# Editing a minibinder against a trigger factor domain protein

The target is a trigger factor C-terminal domain-containing protein from the Patescibacteria group.

Target sequence: MKIIEKIIDESALEVPEILIGIELDKILYRMESDITQMGLKFEDYLKHLSKTKEDLRKEFRKDAEKKTKLALILNEIAKAEKIVADPEQVAKEVAAILEHYKDADPERARMHAENVLTNEKIFQFLESQ

Starting binder sequence: GLSREERDARLDRLIEALRKAFNDPRAQRRSIAEQLAQELRAGVSPARRAEIFRELRELVKDDPELVARYDELERQ

Predicted complex (target, then binder):
């Protein structure tokens, strides 16, 4: 983790607005999903807080920037170190996702599984250094 | 595993590769394009999909073959 923070601090990495926006979409989608699982409507939650979606996007912008930079850095580490998820582990994780979320799209589940497992290997590599 | 000297050398090469990837404008554009392509495959809203393809074409605007490839991929 320290090496990633060092790269972020030392690089001229500029995060394009479109990637920040996509990351904010994910943050808001997760928040809405959590609220819905509690049996509430997201609109009612926002009204209770006296906030708009734009207010939340401003609040989470800095977190989204960090997550975007992290994603870019992790991808470059994976390329440089030739780290890829084990296909057998990916298939196993996809099966687990589809068993738990029966309506999930298999292709999106595969992309998610590949990303999670690749990142786990990257962090294991970094911890061994 | 690796000796301390081997680990240090490997880490130095990685740090240098990361610095090059994120301090060189062309390498940075390539990294951004790769991330945008990943987002397309993971699934995005139709509005985001259109926005991503516009950004991808801008990132590779100097390469007409790549621009045409992104035009074709968007139609799929």

All structures and effects on binding described here come from computation, not from measurement.

## Mutant 1

Problem: How does the starting binder respond to Arg10 to Tyr, Leu18 to Tyr and Ile32 to Val?

Solution: Predicted affinity decreases, so the starting design remains the current lead. Binder position 10 trades its salt bridge with target Glu81 for contact with target Gln129. Tyr18 hydrogen-bonds to that glutamate but leaves target Ile7 and Glu76, while Val32 still touches target Pro16. The new bond may not repay the lost charge pairing and packing.

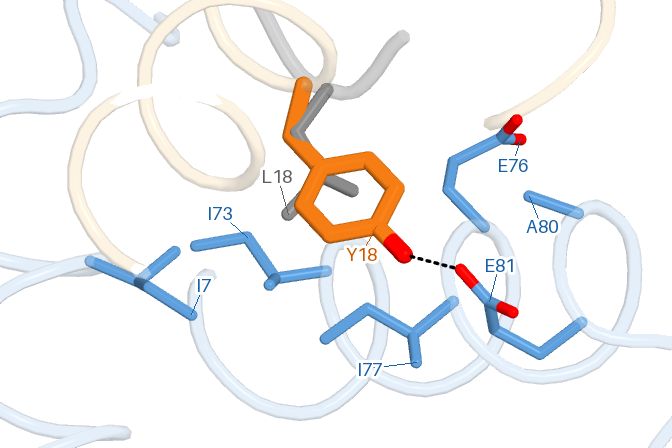
Leu18 to Tyr, with the old side chain gray, the new one orange, and target residues including Ile7, Ile77 and Glu81 blue. Here and below, any dashes link polar atoms that lie close in one sampled model; the text goes by what most predictions agree on, which may be fewer bonds.

## Mutant 2

Problem: What follows from Gln35 to Trp, Glu39 to Trp and Arg41 to Phe in the binder's second helix?

Solution: The modelled interface deteriorates sharply. Trp35 exchanges target Leu19 for Ala71, Trp39 touches target Lys26 without the former salt bridge, and Phe41 loses target Met111. Binder Leu36 and Arg48 also shed contacts, suggesting that the bulky rings disturb the surrounding fit.

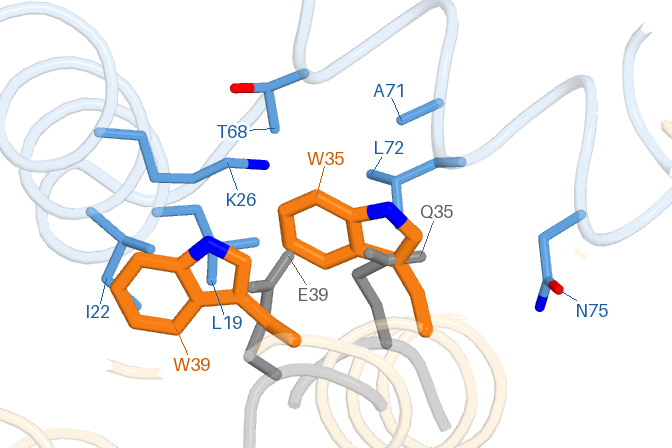
Gln35 to Trp and Glu39 to Trp, with target Leu19, Ile22, Lys26 and Leu72.

## Mutant 3

Problem: What do the binder edits Arg7 to Ile, Arg10 to Phe and Gln38 to Asn do?

Solution: They decrease predicted affinity. Phe10 lies against target Glu81, Phe125 and Gln129 but cannot form a salt bridge, and the shorter Asn38 loses the hydrogen bond to target Asn75. Position 7 had little contact to lose, so these polar losses seem the likelier cause.

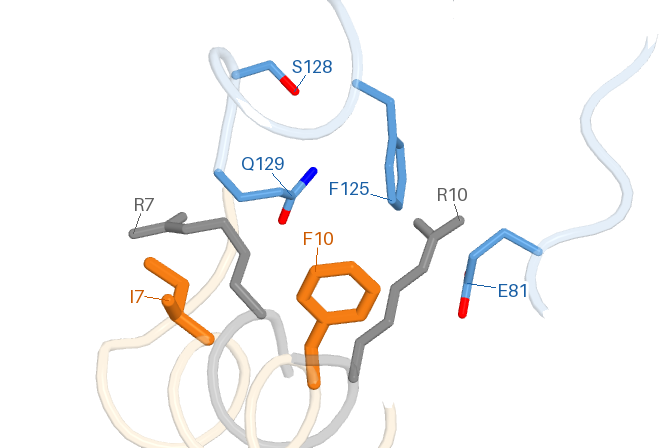
Arg10 to Phe and Arg7 to Ile, with target Glu81, Phe125 and Gln129.

## Mutant 4

Problem: How does the binder fare with Phe22 to Met, Leu36 to Val and Arg41 to Phe?

Solution: Predicted affinity decreases greatly. The binder cannot be placed reliably, so its new contacts are unknown. In the current lead, Phe22 sits among target Leu13, Leu72, Ile73 and Glu76, Leu36 meets target Ile18 and Leu19, and Arg41 touches target Met111. Altering these nonpolar contacts together may remove too much support.

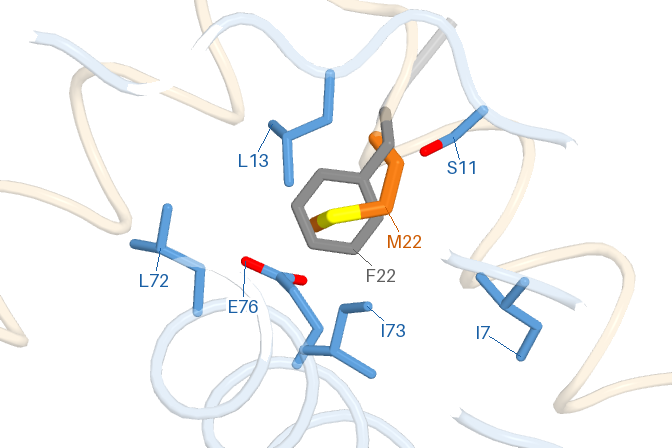
Phe22 to Met, with target Leu13, Leu72, Ile73 and Glu76.

## Mutant 5

Problem: What happens when the binder takes Arg10 to Gln, Leu36 to Ile and Glu55 to Gln?

Solution: The modelled interface deteriorates markedly. Gln10 reduces the salt bridge with target Glu81 to a hydrogen bond, and binder Glu34 loses its bond to target Asn75. Ile36 and Gln55 keep the same partners, so the contacts hardly explain so large a drop.

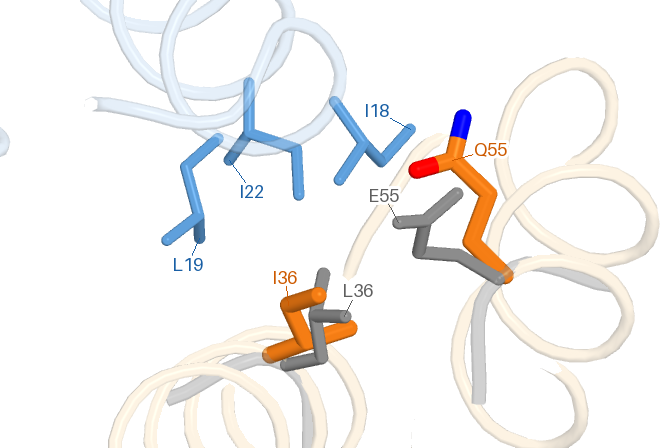
Leu36 to Ile and Glu55 to Gln, with target Ile18, Leu19 and Ile22.

## Mutant 6

Problem: What comes of Ala21 to Val, Ile32 to Trp and Gln35 to Phe in the binder?

Solution: Predicted affinity is about unchanged, and the edits are not kept. Val21 stays against target Glu76. Trp32 adds a hydrogen bond to the target's Glu14 backbone, and Phe35 extends to target Ile22, Glu23 and Ala71. Contacts lost by binder Gln28 and Glu34 may offset the wider coverage.

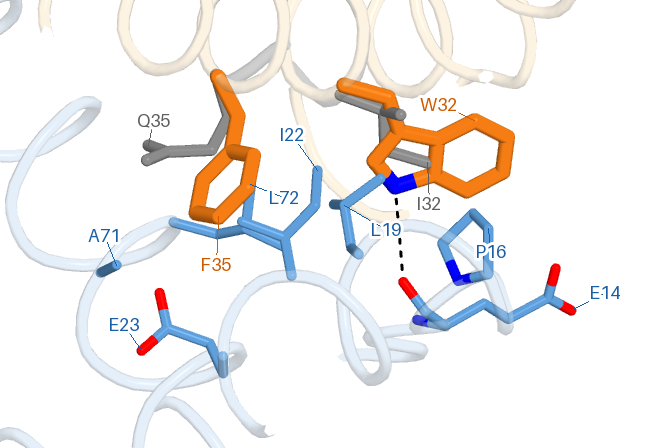
Gln35 to Phe and Ile32 to Trp, with target Glu14, Pro16, Leu19 and Leu72.

## Mutant 7

Problem: How do Ala21 to Val, Gln35 to Leu and Ala42 to Leu affect the binder?

Solution: The modelled interface improves, and this mutant becomes the current lead. Leu35 adds target Ala71 to Leu19 and Leu72, while Leu42 rests on target Met111 and His112, a patch alanine scarcely reached. Val21 keeps target Glu76. Better nonpolar packing plausibly helps, though no edit can be credited alone.

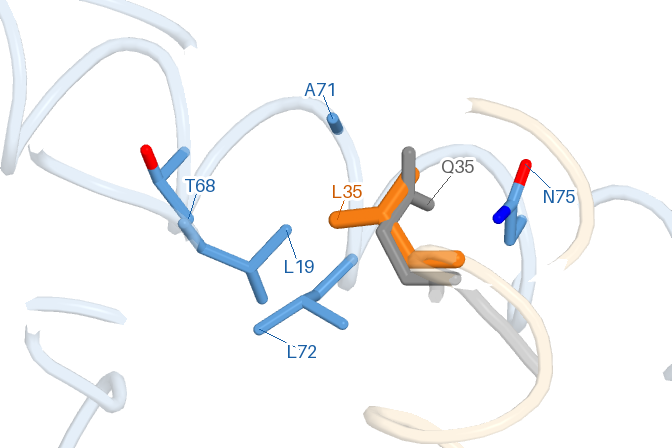
Gln35 to Leu, with target Leu19, Ala71 and Leu72.

## Mutant 8

Problem: What do Leu35 to Asn, Arg41 to Lys and Glu51 to Asp do to the current lead?

Solution: Predicted affinity holds roughly steady, and the lead stays. Asn35 retains only target Leu72, Lys41 still meets target Met111, and Asp51 merely grazes target Ile18. Binder Val44 picks up target Ile22. Leucine at position 35 thus appears dispensable in this combination.

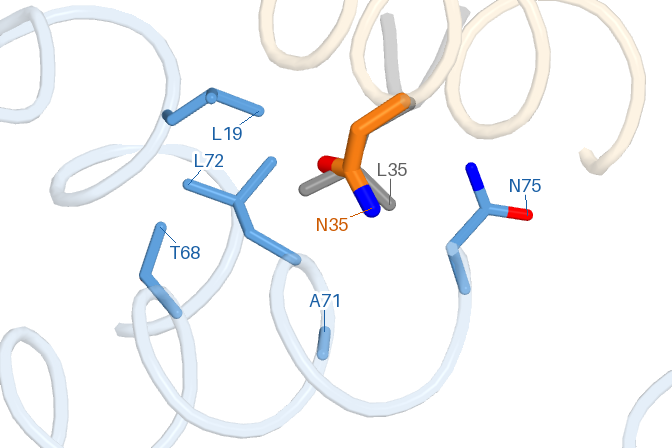
Leu35 to Asn, with target Leu19, Ala71 and Leu72.

## Mutant 9

Problem: What results from Arg48 to Tyr, Glu51 to Asp and Ile52 to Val in the binder's third helix?

Solution: The modelled interface is comparable, leaving the lead in place. Tyr48 replaces the salt bridge to target Asp25 with a hydrogen bond and touches target Ile18 and Ile22. That packing, and removing a positive charge near target Arg57, may compensate. Asp51 and Val52 keep target Ile18, though Val52 loses target Ile22.

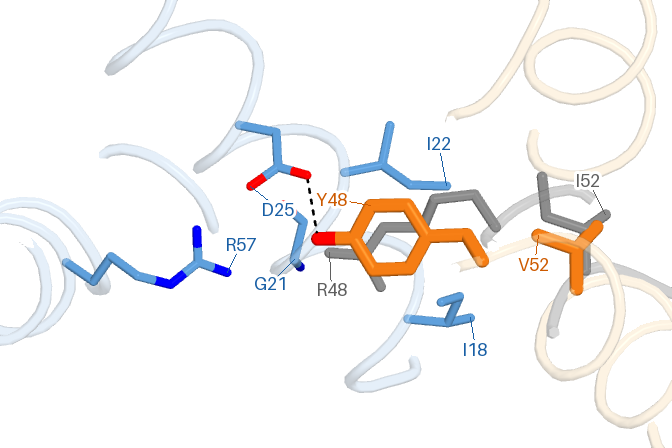
Arg48 to Tyr and Ile52 to Val, with target Ile18, Ile22, Asp25 and Arg57.

## Mutant 10

Problem: How does the current lead respond to Gln28 to Met, Leu35 to Phe and Arg48 to Ala?

Solution: Its predicted affinity decreases. Met28 loses the hydrogen bond to the target's Glu14 backbone, and Ala48 is too short to reach target Gly21 or Asp25. Phe35 keeps leucine's partners, making the other edits the likelier causes.

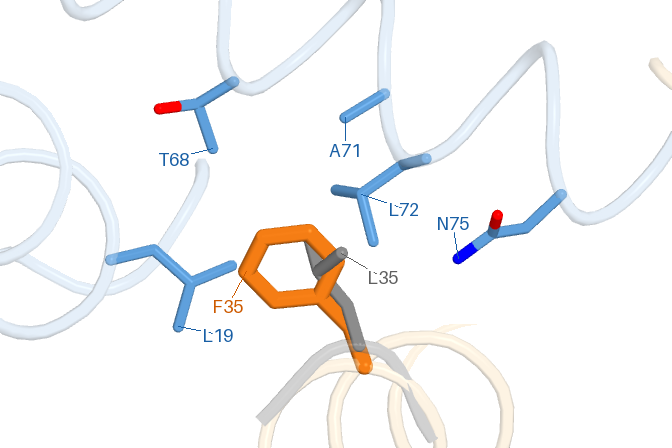
Leu35 to Phe, with target Leu19, Ala71 and Leu72.

## Mutant 11

Problem: What is the effect of the binder edits Asp8 to Gly, Gln28 to Arg and Glu72 to Ala?

Solution: Predicted affinity barely moves, and none is carried forward. Binder positions 8 and 72 make no lasting target contact before or after. Arg28 keeps target Leu13 but loses the bond to target Glu14, suggesting that this bond is not essential.

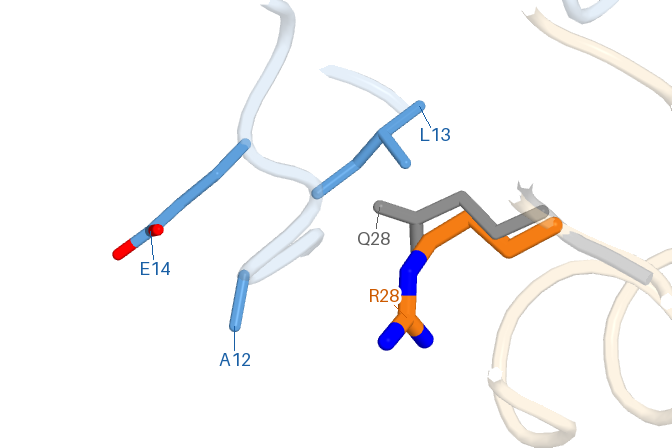
Gln28 to Arg, with target Ala12, Leu13 and Glu14.

## Mutant 12

Problem: Where do Arg19 to His, Phe22 to Trp and Glu39 to Ala take the current lead?

Solution: The modelled interface deteriorates. His19 and Ala39 give up salt bridges to target Glu10 and Lys26, respectively. Trp22 keeps target Leu13 and Ile73 but loses Leu72 and Glu76, so its larger ring may fit this site poorly.

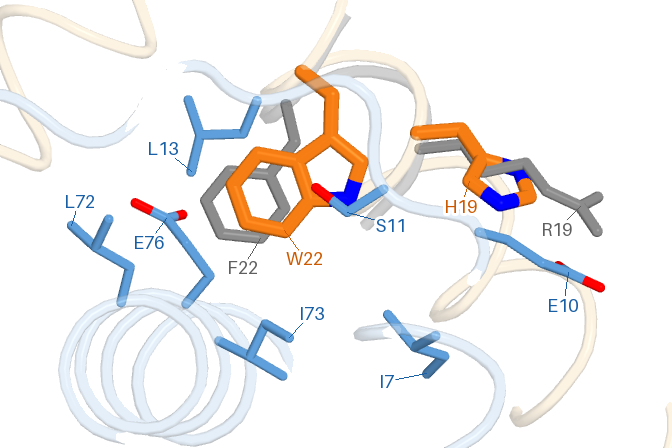
Phe22 to Trp and Arg19 to His, with target Glu10, Leu13, Leu72 and Ile73.

## Mutant 13

Problem: How does the binder fare with Arg19 to Val, Gln38 to Phe and Arg41 to Glu?

Solution: Predicted affinity increases, making this the current lead. Val19 touches target Glu10 without a salt bridge and removes a positive charge near target Lys6. Phe38 gives up the hydrogen bond to target Asn75 and lies across target Met111 and Asn115. Glu41 keeps target Met111 and gains a backbone hydrogen bond to target Arg108. Reduced repulsion and aromatic packing may both contribute.

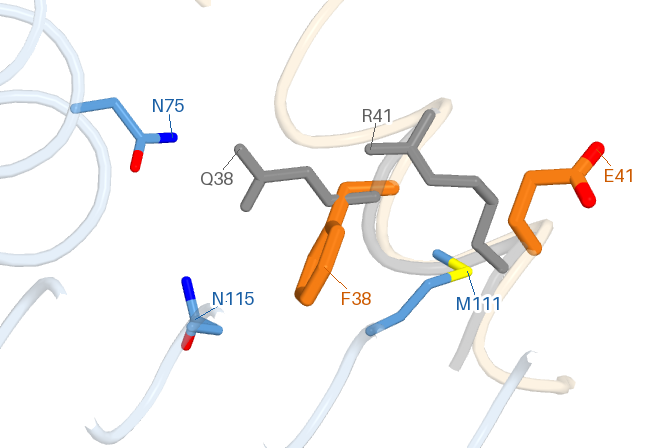
Arg41 to Glu and Gln38 to Phe, with target Asn75, Met111 and Asn115.

## Mutant 14

Problem: What do Arg7 to Leu, Leu11 to Ala and Leu35 to Phe do to the current lead?

Solution: The modelled interface is much the same, so the lead stands. Position 7 still only brushes target Ser128 and Gln129, Ala11 retains target Ile3, and Phe35 covers the same target residues as leucine. These sites appear to tolerate some change in size.

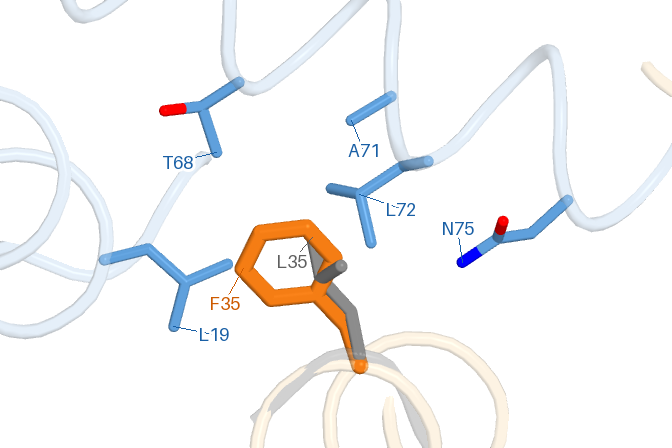
Leu35 to Phe, with target Leu19, Thr68, Ala71 and Leu72.

## Mutant 15

Problem: What follows from Phe22 to Met, Asn23 to Lys and Phe38 to Arg in the binder?

Solution: Predicted affinity decreases. Met22 loses target Ile73, and Lys23 drops the hydrogen bonds to the target backbone at Glu10 and Ala12. Arg38 leaves target Met111 and hydrogen-bonds to target Asn75 and Asn115, which apparently does not make up for the losses.

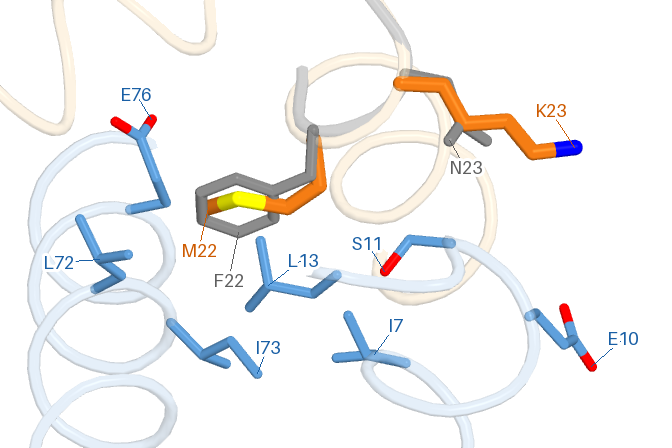
Phe22 to Met and Asn23 to Lys, with target Glu10, Ser11, Leu13 and Ile73.

## Mutant 16

Problem: How do Glu39 to His, Leu42 to Ala and Arg48 to Leu affect the current lead?

Solution: Predicted affinity stays about level, and the lead is retained. His39 loses the salt bridge to target Lys26, and Ala42 hardly reaches the target. Leu48 gives up its polar bonds but lies against target Ile18 and Ile22 and brings no charge near target Arg57, which may balance the losses.

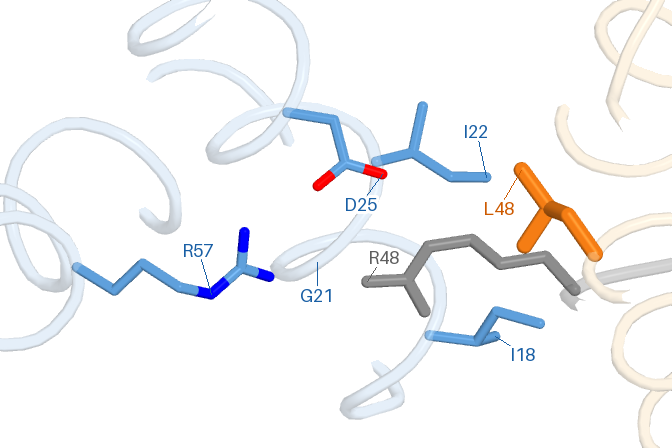
Arg48 to Leu, with target Ile18, Ile22, Asp25 and Arg57.

## The best design and what the target favors

Mutant 13 is predicted to be best overall. It carries Ala21 to Val, Gln35 to Leu and Ala42 to Leu from mutant 7, plus Arg19 to Val, Gln38 to Phe and Arg41 to Glu.

Final binder sequence: GLSREERDARLDRLIEALVKVFNDPRAQRRSIAELLAFELELGVSPARRAEIFRELRELVKDDPELVARYDELERQ

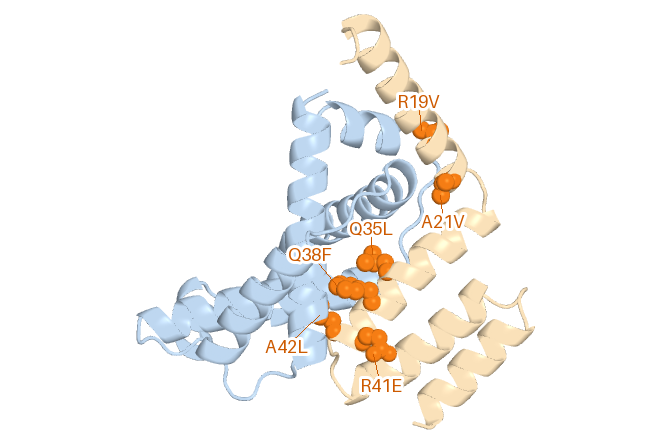
The final complex, with the target pale blue, the binder pale orange and side chains that differ from the start as orange spheres.

Because the edits come in groups, preferences at single positions are inferences. On the binder's first helix, the predictions favor Arg10 paired with target Glu81, and Leu18 and Phe22 against the target's nonpolar surface around Ile73. Every mutant replacing Arg10 or Phe22 fares worse. Binder Asn23 adds hydrogen bonds to the target backbone.

On the binder's second helix, they favor Leu36 against target Ile18 and Leu19, and the combination of Phe38, Glu41 and Leu42 around target Met111. Leucine suits binder position 35, though phenylalanine and asparagine can be tolerated. Position 48 seems to need a side chain long enough to reach the target, whether arginine, tyrosine or leucine.

The predictions argue against the combinations that put valine or isoleucine at binder position 36, phenylalanine at 41, alanine at 48, or tryptophans at both 35 and 39.